# Mutating a nanobody against a UPF0033 domain-containing protein

Our target is a UPF0033 domain-containing protein: MAEANEELDVRGLNCPQPILRLRVGLKKIKPGQVLQVIATDPGSTRDIMTFCEQTDNTLLSSSQEAGNYIFFIQKD

Our starting nanobody, numbered sequentially along the chain rather than by an antibody scheme: QVQLVESGGGLVQAGGSLRLSCAASGRFSRLNAMGWFRQAPGKERDIVAAIRGRDGGTYYADSVKGRFTISRDNAKNTVYLQMNSLKPEDTAVYYCNATYRDAYSGGIEVSWGQGTQVTVSS

The two are predicted to dock like this:
Amino acid sequence: MAEANEELDVRGLNCPQPILRLRVGLKKIKPGQVLQVIATDPGSTRDIMTFCEQTDNTLLSSSQEAGNYIFFIQKD
Amino acid sequence: QVQLVESGGGLVQAGGSLRLSCAASGRFSRLNAMGWFRQAPGKERDIVAAIRGRDGGTYYADSVKGRFTISRDNAKNTVYLQMNSLKPEDTAVYYCNATYRDAYSGGIEVSWGQGTQVTVSS
């Protein structure tokens, strides 16, 4: 059972689609809520970290498991 | 690189309490967030609670709200998870996590602790 407020599945998508979808996904949650993102594009880690720095959203964690890149992002 | 040292896990009866600690050490210019994640057998690692470095804002998973409290001691770069009213479904390995700005590269990095087992018996 997922504990994040929303899940965003962008597996199979490549730059720039994961970031475009992330912007939309963040609109679905309120400040202080958490979005879980699952991606397969290896560039997503850098892109998501950069996005969080530029937009003041907080990257709570980043991990890699079985070819997936998993992120928990708290909306500012 | 930041190292995270966890402590406080163990075996406890349902309804009991435990307090987890996680100390961050190493070179960083800013701790962006620290938090706790847990992984039960056969399940994915999932968020439990987090606290932002910038303003101390907290997040709790719905399954732990009202029972768990995350707190931090900024002077020691340490976060705590007070776990009250523990249930058997809280049984998991609990991992401390930090996101931080590296002092040398200036980039954002992520560190994980080794994990500490929490077992709640019925």

All the structures and binding effects we discuss are model predictions, and experiments might show something different.

## Y59V/T99H/R101E

We begin with Y59V/T99H/R101E, which is predicted to be very harmful. In the starting design, our first parent, Y59 in CDR2 hydrogen-bonds to the target's N5 and E3 backbone while resting against V34. In CDR3, T99 hydrogen-bonds to the target's L59 backbone and touches L59 and L60, and R101 forms a salt bridge with the target's E53. The variant has no reliable binding pose, and we cannot assign the damage to any one mutation.

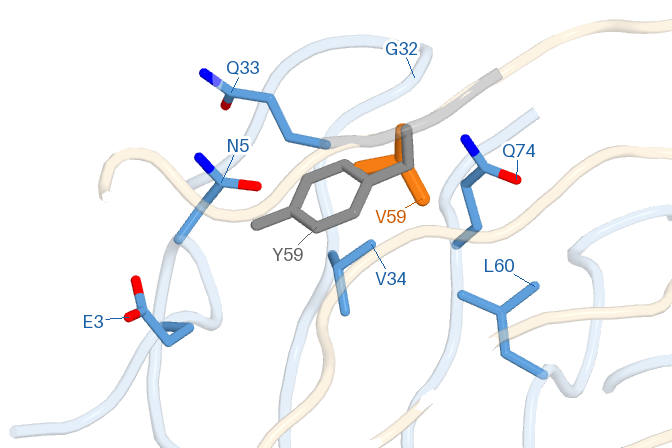
Y59V near target E3, N5 and V34, with the variant laid onto the parent's pose, the old side chain gray, the new one orange and target residues blue. The close-ups each come from a single predicted structure, whose polar contacts are dashed; some don't hold up in repeat predictions, and the text doesn't count them.

## V110L

With V110L in CDR3, we expect a weaker binder than the parent. Valine sits against the target's S62, and leucine keeps that contact while reaching M49 as well. Leucine against methionine sounds like a good hydrophobic match, so the contacts don't explain the loss. We keep valine.

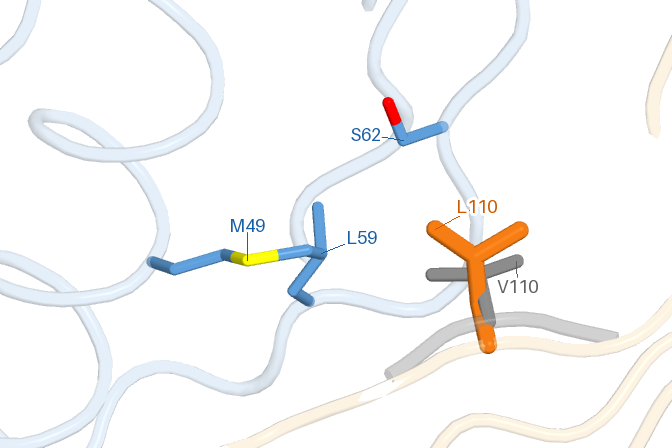
V110L beside target M49, L59 and S62.

## Y59H

Y59H is predicted to do a great deal of harm. Histidine still touches the target's V34, but the hydrogen bonds to E3 and N5 disappear, and the binder's V110 loses contact with the target's S62. Both side chains are aromatic and polar, so what differs? Tyrosine is longer, and histidine probably cannot reach the same partners near the target's N terminus.

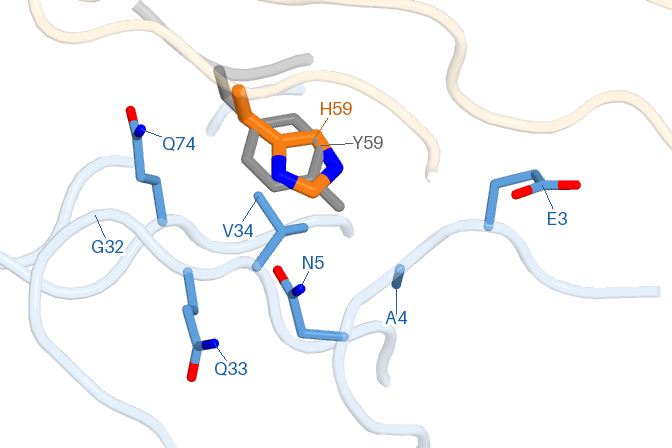
Y59H beside target E3, N5 and V34.

## I108H

Next is I108H in CDR3, which is predicted to be harmless. Isoleucine leans on E53 in a target helix. Histidine does too, adding a hydrogen bond to E53 and contact with nearby M49, while the binder's R54 finds the target's D56 backbone. These additions bring no clear gain, perhaps because polar groups give up bonds to water to make them. The parent stays.

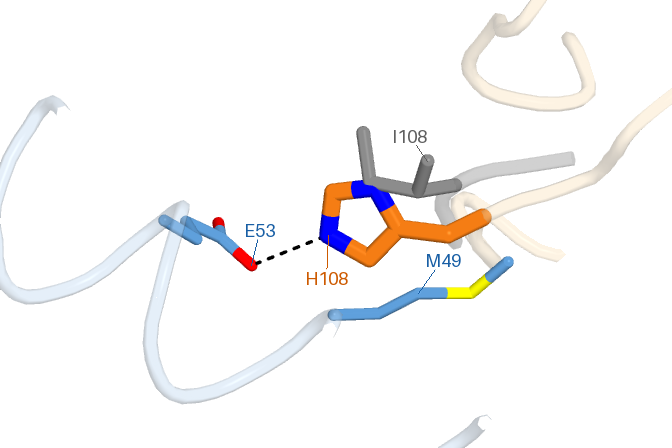
I108H beside target M49 and E53.

## R54L

R54L in CDR2 leaves predicted binding about where it was. Arginine only grazes the target's D56, and leucine makes no consistent contact at all. This suggests that the arginine contributes little in this parent, which we retain.

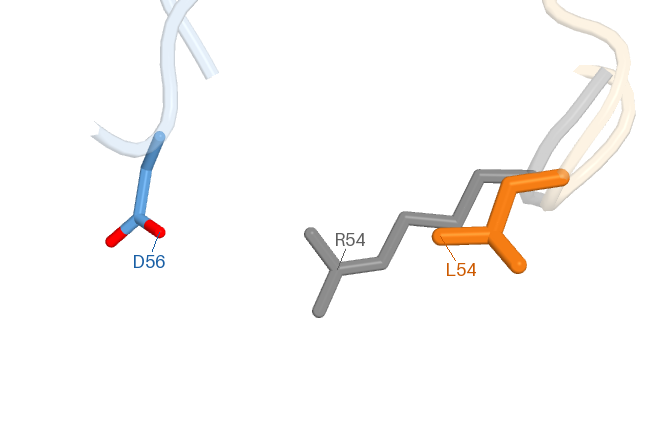
R54L near target D56.

## R52L/T58I/Y59T

The CDR2 variant R52L/T58I/Y59T is expected to be a much weaker binder. In the parent, R52 lies against the target's T58 and Q74, the binder's own T58 brushes Q74, and Y59 engages the target's E3, N5 and V34. Afterward, the nanobody cannot be placed with confidence. Losing the tyrosine could be enough, given Y59H, but the other mutations may contribute.

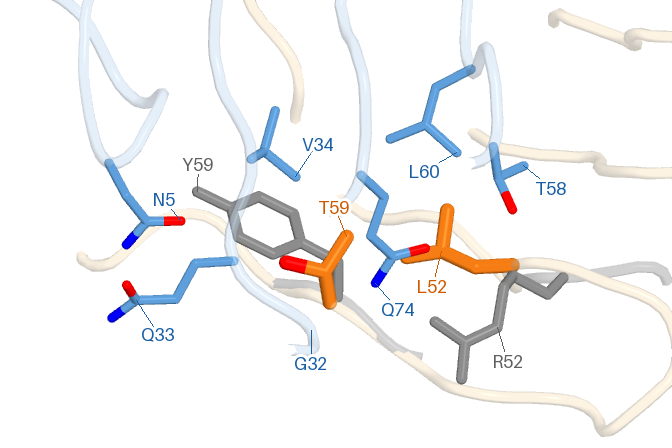
Y59T and R52L near target N5, V34, T58 and Q74, with the variant laid onto the parent's pose.

## R54K

R54K is predicted to be helpful. Where arginine only skims the target's D56, lysine hydrogen-bonds to the D56 backbone and forms a salt bridge with D76, the last residue of the target sequence. The binder's V110 meanwhile slips off the target's S62. Since the charge is unchanged, the benefit plausibly comes from where it sits in this pose. This variant becomes the parent.

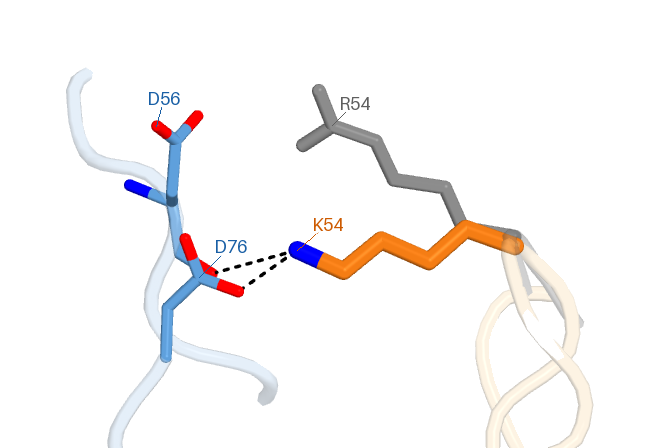
R54K beside target D56 and D76.

## R101K

The same swap in CDR3, R101K, is expected to give a stronger binder. In the current parent, R101 simply rests against the target's E53. Lysine hardly reaches that residue, and the binder's R52 also draws away from the target's T58 and Q74. The contacts offer no explanation for the gain. We carry K101 forward alongside K54.

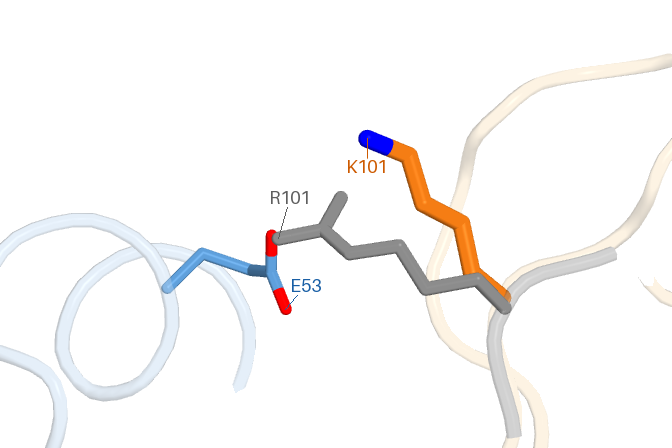
R101K near target E53.

## A50I/R52P/Y59I

For A50I/R52P/Y59I, all in CDR2, the prediction is a far weaker binder. The pose shifts. Position 50 moves from the target's L60 to S61 and F72, while proline at 52 meets L60 in place of arginine's faint contacts around Q74. Isoleucine at 59 touches the target's V34 and F72 but makes none of tyrosine's hydrogen bonds.

The framework moves too: the binder's F37 trades the target's S61 and F72 for S63, and its D46 loses a hydrogen bond to the target's E3 backbone. The binder's N32 gains contacts with the target's T58 and L59, but these apparently do not compensate.

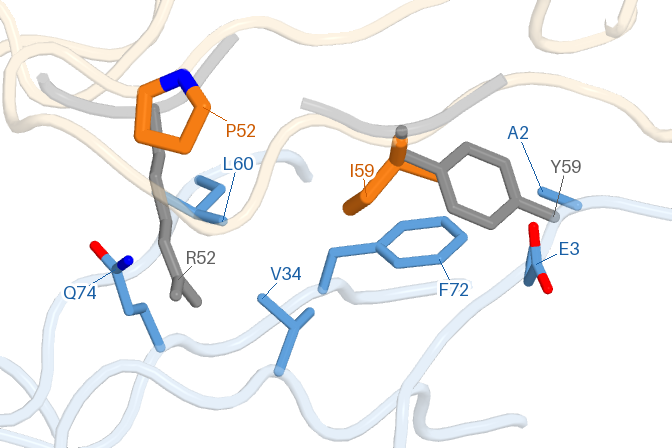
Y59I and R52P near target E3, V34, L60 and F72, with the parent laid onto the new pose.

## K101R/I108L/V110N

In CDR3, K101R/I108L/V110N is predicted to help. The restored R101 settles against the target's E53, which lysine only grazed. At 108, isoleucine touches the target's M49 and E53 in this parent. Leucine extends that to C52 and L59 and adds a backbone hydrogen bond with E53. At 110, valine touches the target's S62, whereas asparagine meets both S61 and S62 and hydrogen-bonds to the S62 backbone.

Elsewhere, the binder's N32 bonds to the target's L59 backbone, R52 returns to the target's T58 and Q74, and K54 lets go of the D56 backbone. We can infer that leucine suits the nonpolar patch between helix and strand, and asparagine the strand's polar backbone, though neither is tested alone. This is our new parent, with K54, R101, L108 and N110.

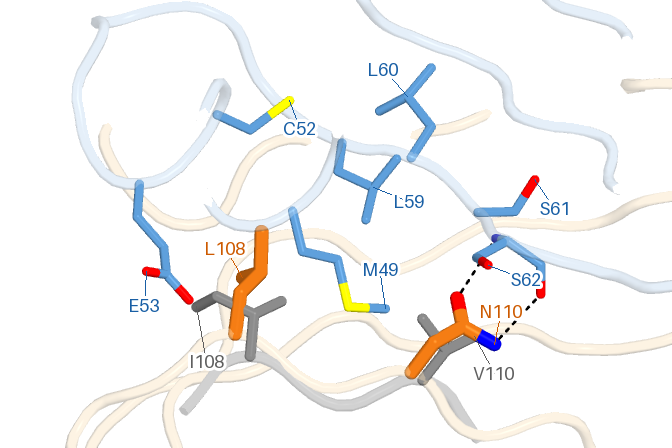
I108L and V110N beside target M49, C52, E53, L59, S61 and S62.

## Y59H/T99Y/E109K

Y59H/T99Y/E109K is predicted to be severely harmful. It replaces the tyrosine that bonds to the target's E3 and N5, puts a large ring where threonine meets the target's L59 and L60, and reverses the charge of a CDR3 residue that only brushes the target's M49. No dependable pose emerges. Y59H is already very damaging alone in an earlier parent, so we learn little about the other two.

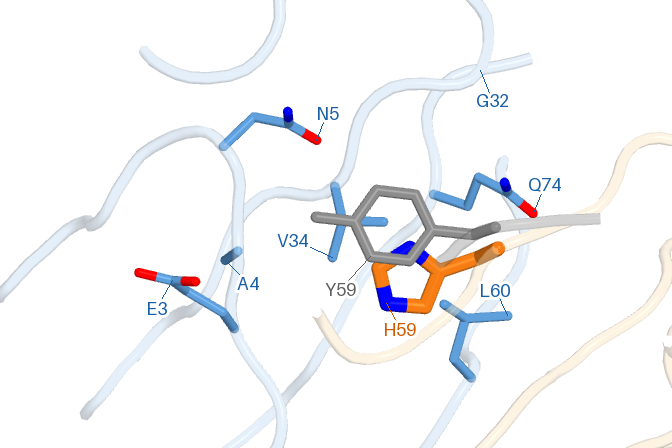
Y59H near target E3, N5 and V34.

## A50I

On its own, A50I is expected to yield a much weaker binder. Alanine and isoleucine both touch the target's L60. The binder's T99, however, loses its packing against L60 and gains a hydrogen bond to that residue's backbone. A likely reading is that space around L60 is tight, and the larger, branched side chain disturbs its neighbors.

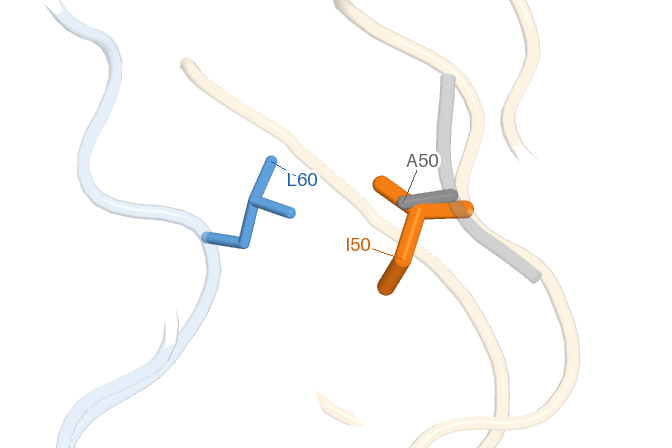
A50I beside target L60.

## N97L

N97L, at the base of CDR3, is also predicted to be very harmful. Leucine touches the target's S61 just as asparagine does, but the surroundings rearrange. The binder's T99 loses its packing with the target's L59, and R52 leaves the target's T58 and Q74. New contacts appear from the binder's D46, K54 and T99 to the target's A2, D56 and L60, respectively. Perhaps a polar amide suits the serine and supports the loop better, though the contacts do not settle it.

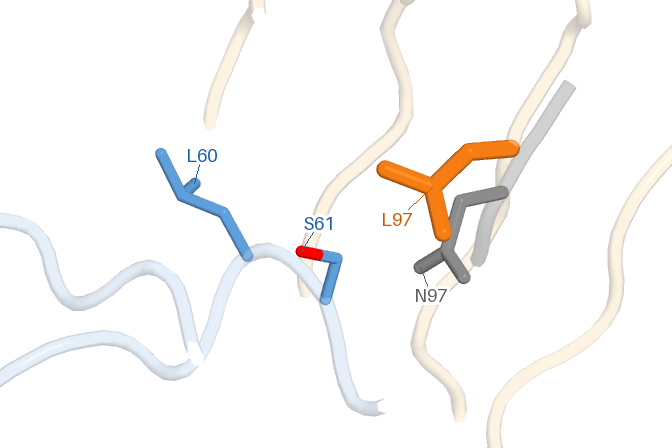
N97L beside target L60 and S61.

## G107D

We predict G107D in CDR3 to be harmless. Glycine is only just in contact with the target's E53, and aspartate brings a negative charge close to that glutamate. Any repulsion seems mild, possibly because water screens it at the edge of the interface. With nothing gained, glycine stays.

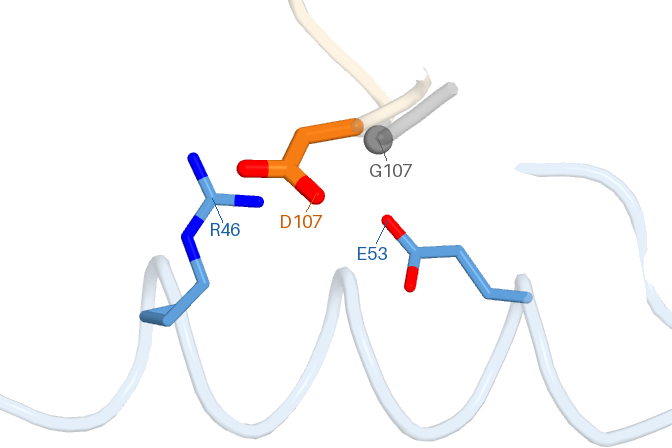
G107D near target R46 and E53.

## R101K

Applied to the current parent, R101K is expected to bind about equally well. Arginine's simple contact with the target's E53 becomes a lysine salt bridge, and the binder's F37 picks up the target's L60. Notice that this mutation helps the earlier parent without a salt bridge, yet makes no difference here with one. Its predicted effect depends on the background, and we keep arginine.

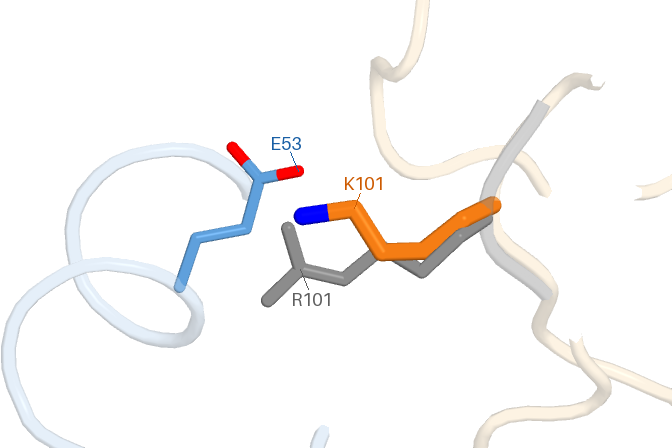
R101K beside target E53.

## R101Y

R101Y is likewise predicted to be harmless. Tyrosine has only a glancing contact with the target's E53, where arginine rests against it, and the binder's F37 again gains the target's L60. A positive charge at 101 thus appears dispensable in this parent, which remains unchanged.

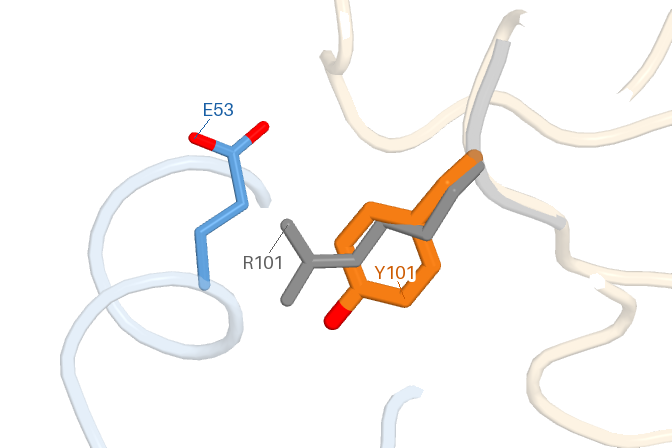
R101Y near target E53.

## Y59D/N97G/T99I

With Y59D/N97G/T99I, we expect a far weaker binder. Aspartate replaces tyrosine near the target's acidic E3, glycine removes the side chain touching the target's S61, and isoleucine lacks threonine's hydroxyl beside the target's L59 backbone. Any of these could matter, and without a trustworthy pose we cannot separate them.

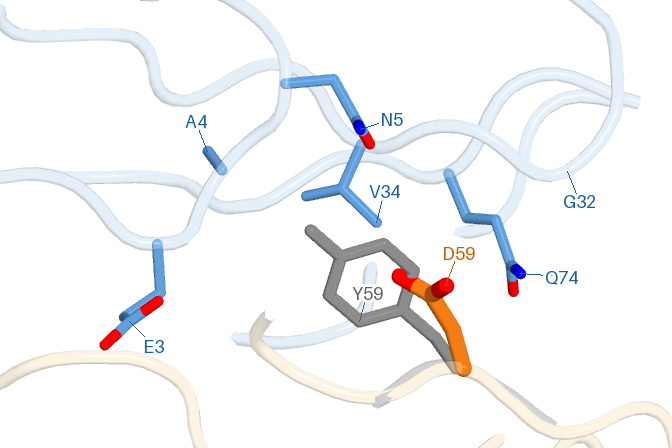
Y59D near target E3, N5 and V34, with the variant laid onto the parent's pose.

## K54R

The reversion K54R is predicted to be neutral. Arginine now makes the same salt bridge with the target's D76 as lysine, and the binder's R52 adds a hydrogen bond to the target's Q74. This refines our reading of R54K: reaching D76 may matter more than which basic residue does it. We stay with lysine.

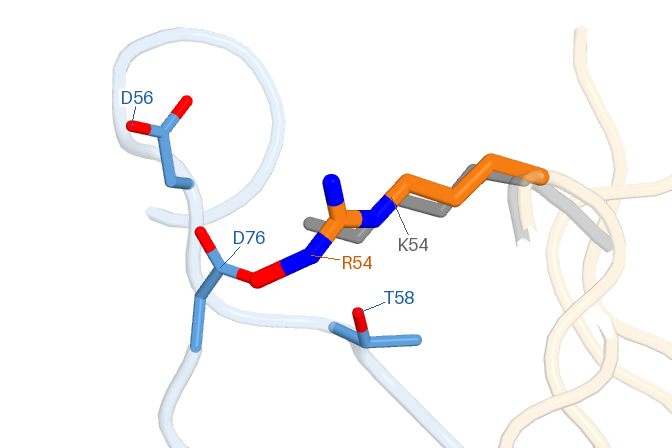
K54R beside target D56, T58 and D76.

## N32W/Y59E/N97E

N32W/Y59E/N97E is predicted to be strongly harmful. In the parent, N32 in CDR1 hydrogen-bonds to the target's L59 backbone, Y59 holds the target's E3, N5 and V34, and N97 touches the target's S61. The variant offers a bulky ring and two acidic side chains instead, and no convincing pose results. Repulsion from E3 is possible, but uncharged replacements for Y59 fare badly too.

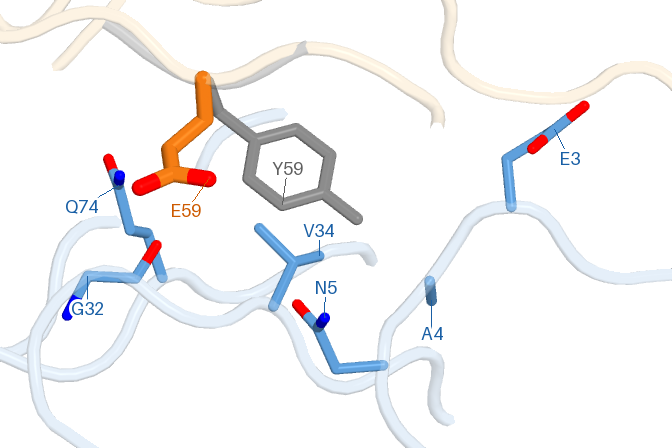
Y59E near target E3, N5 and V34, with the variant laid onto the parent's pose.

## R54K/I108L/V110N

Our best design overall differs from the start by R54K/I108L/V110N. It is expected to be a much stronger binder, and its interface is predicted with confidence.

Its sequence is: QVQLVESGGGLVQAGGSLRLSCAASGRFSRLNAMGWFRQAPGKERDIVAAIRGKDGGTYYADSVKGRFTISRDNAKNTVYLQMNSLKPEDTAVYYCNATYRDAYSGGLENSWGQGTQVTVSS

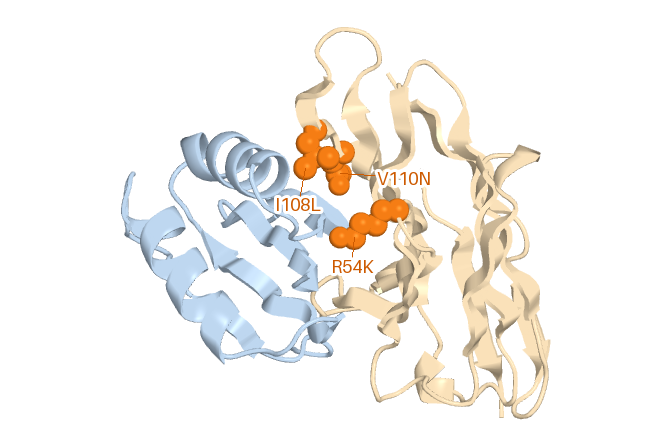
The whole final complex, with the target pale blue, the binder pale orange and the side chains that differ from the start as orange spheres.

## What this target wants from a binder

The predictions favor a binder that follows the target's strand from L59 to S63. The binder's N32 and T99 hydrogen-bond to the L59 backbone, and N110 and W112 to the S62 backbone. Small side chains, A33 and A50, sit against the target's L60, while polar N97 meets S61. Avoid isoleucine at 50 and leucine at 97, each predicted to be very harmful alone, and be wary of leucine at 110.

Near the target's N terminus, the predictions favor tyrosine at binder position 59, able to reach E3 and N5 while covering V34. Every variant replacing it fares much worse, although only histidine is tested alone. The framework shares this side of the interface, with the binder's D46 and S63 bonding to the target's E3, and its hydrophobic F37 and I47 against the target's F72.

Toward the edges, the predictions favor a basic residue at binder position 54 that reaches the target's D76. They also favor leucine at 108, against the target's M49, C52 and L59, in combination with asparagine at 110. Binder positions 101 and 107, near the target's E53, are more forgiving, and an added salt bridge there does not by itself mean stronger predicted binding.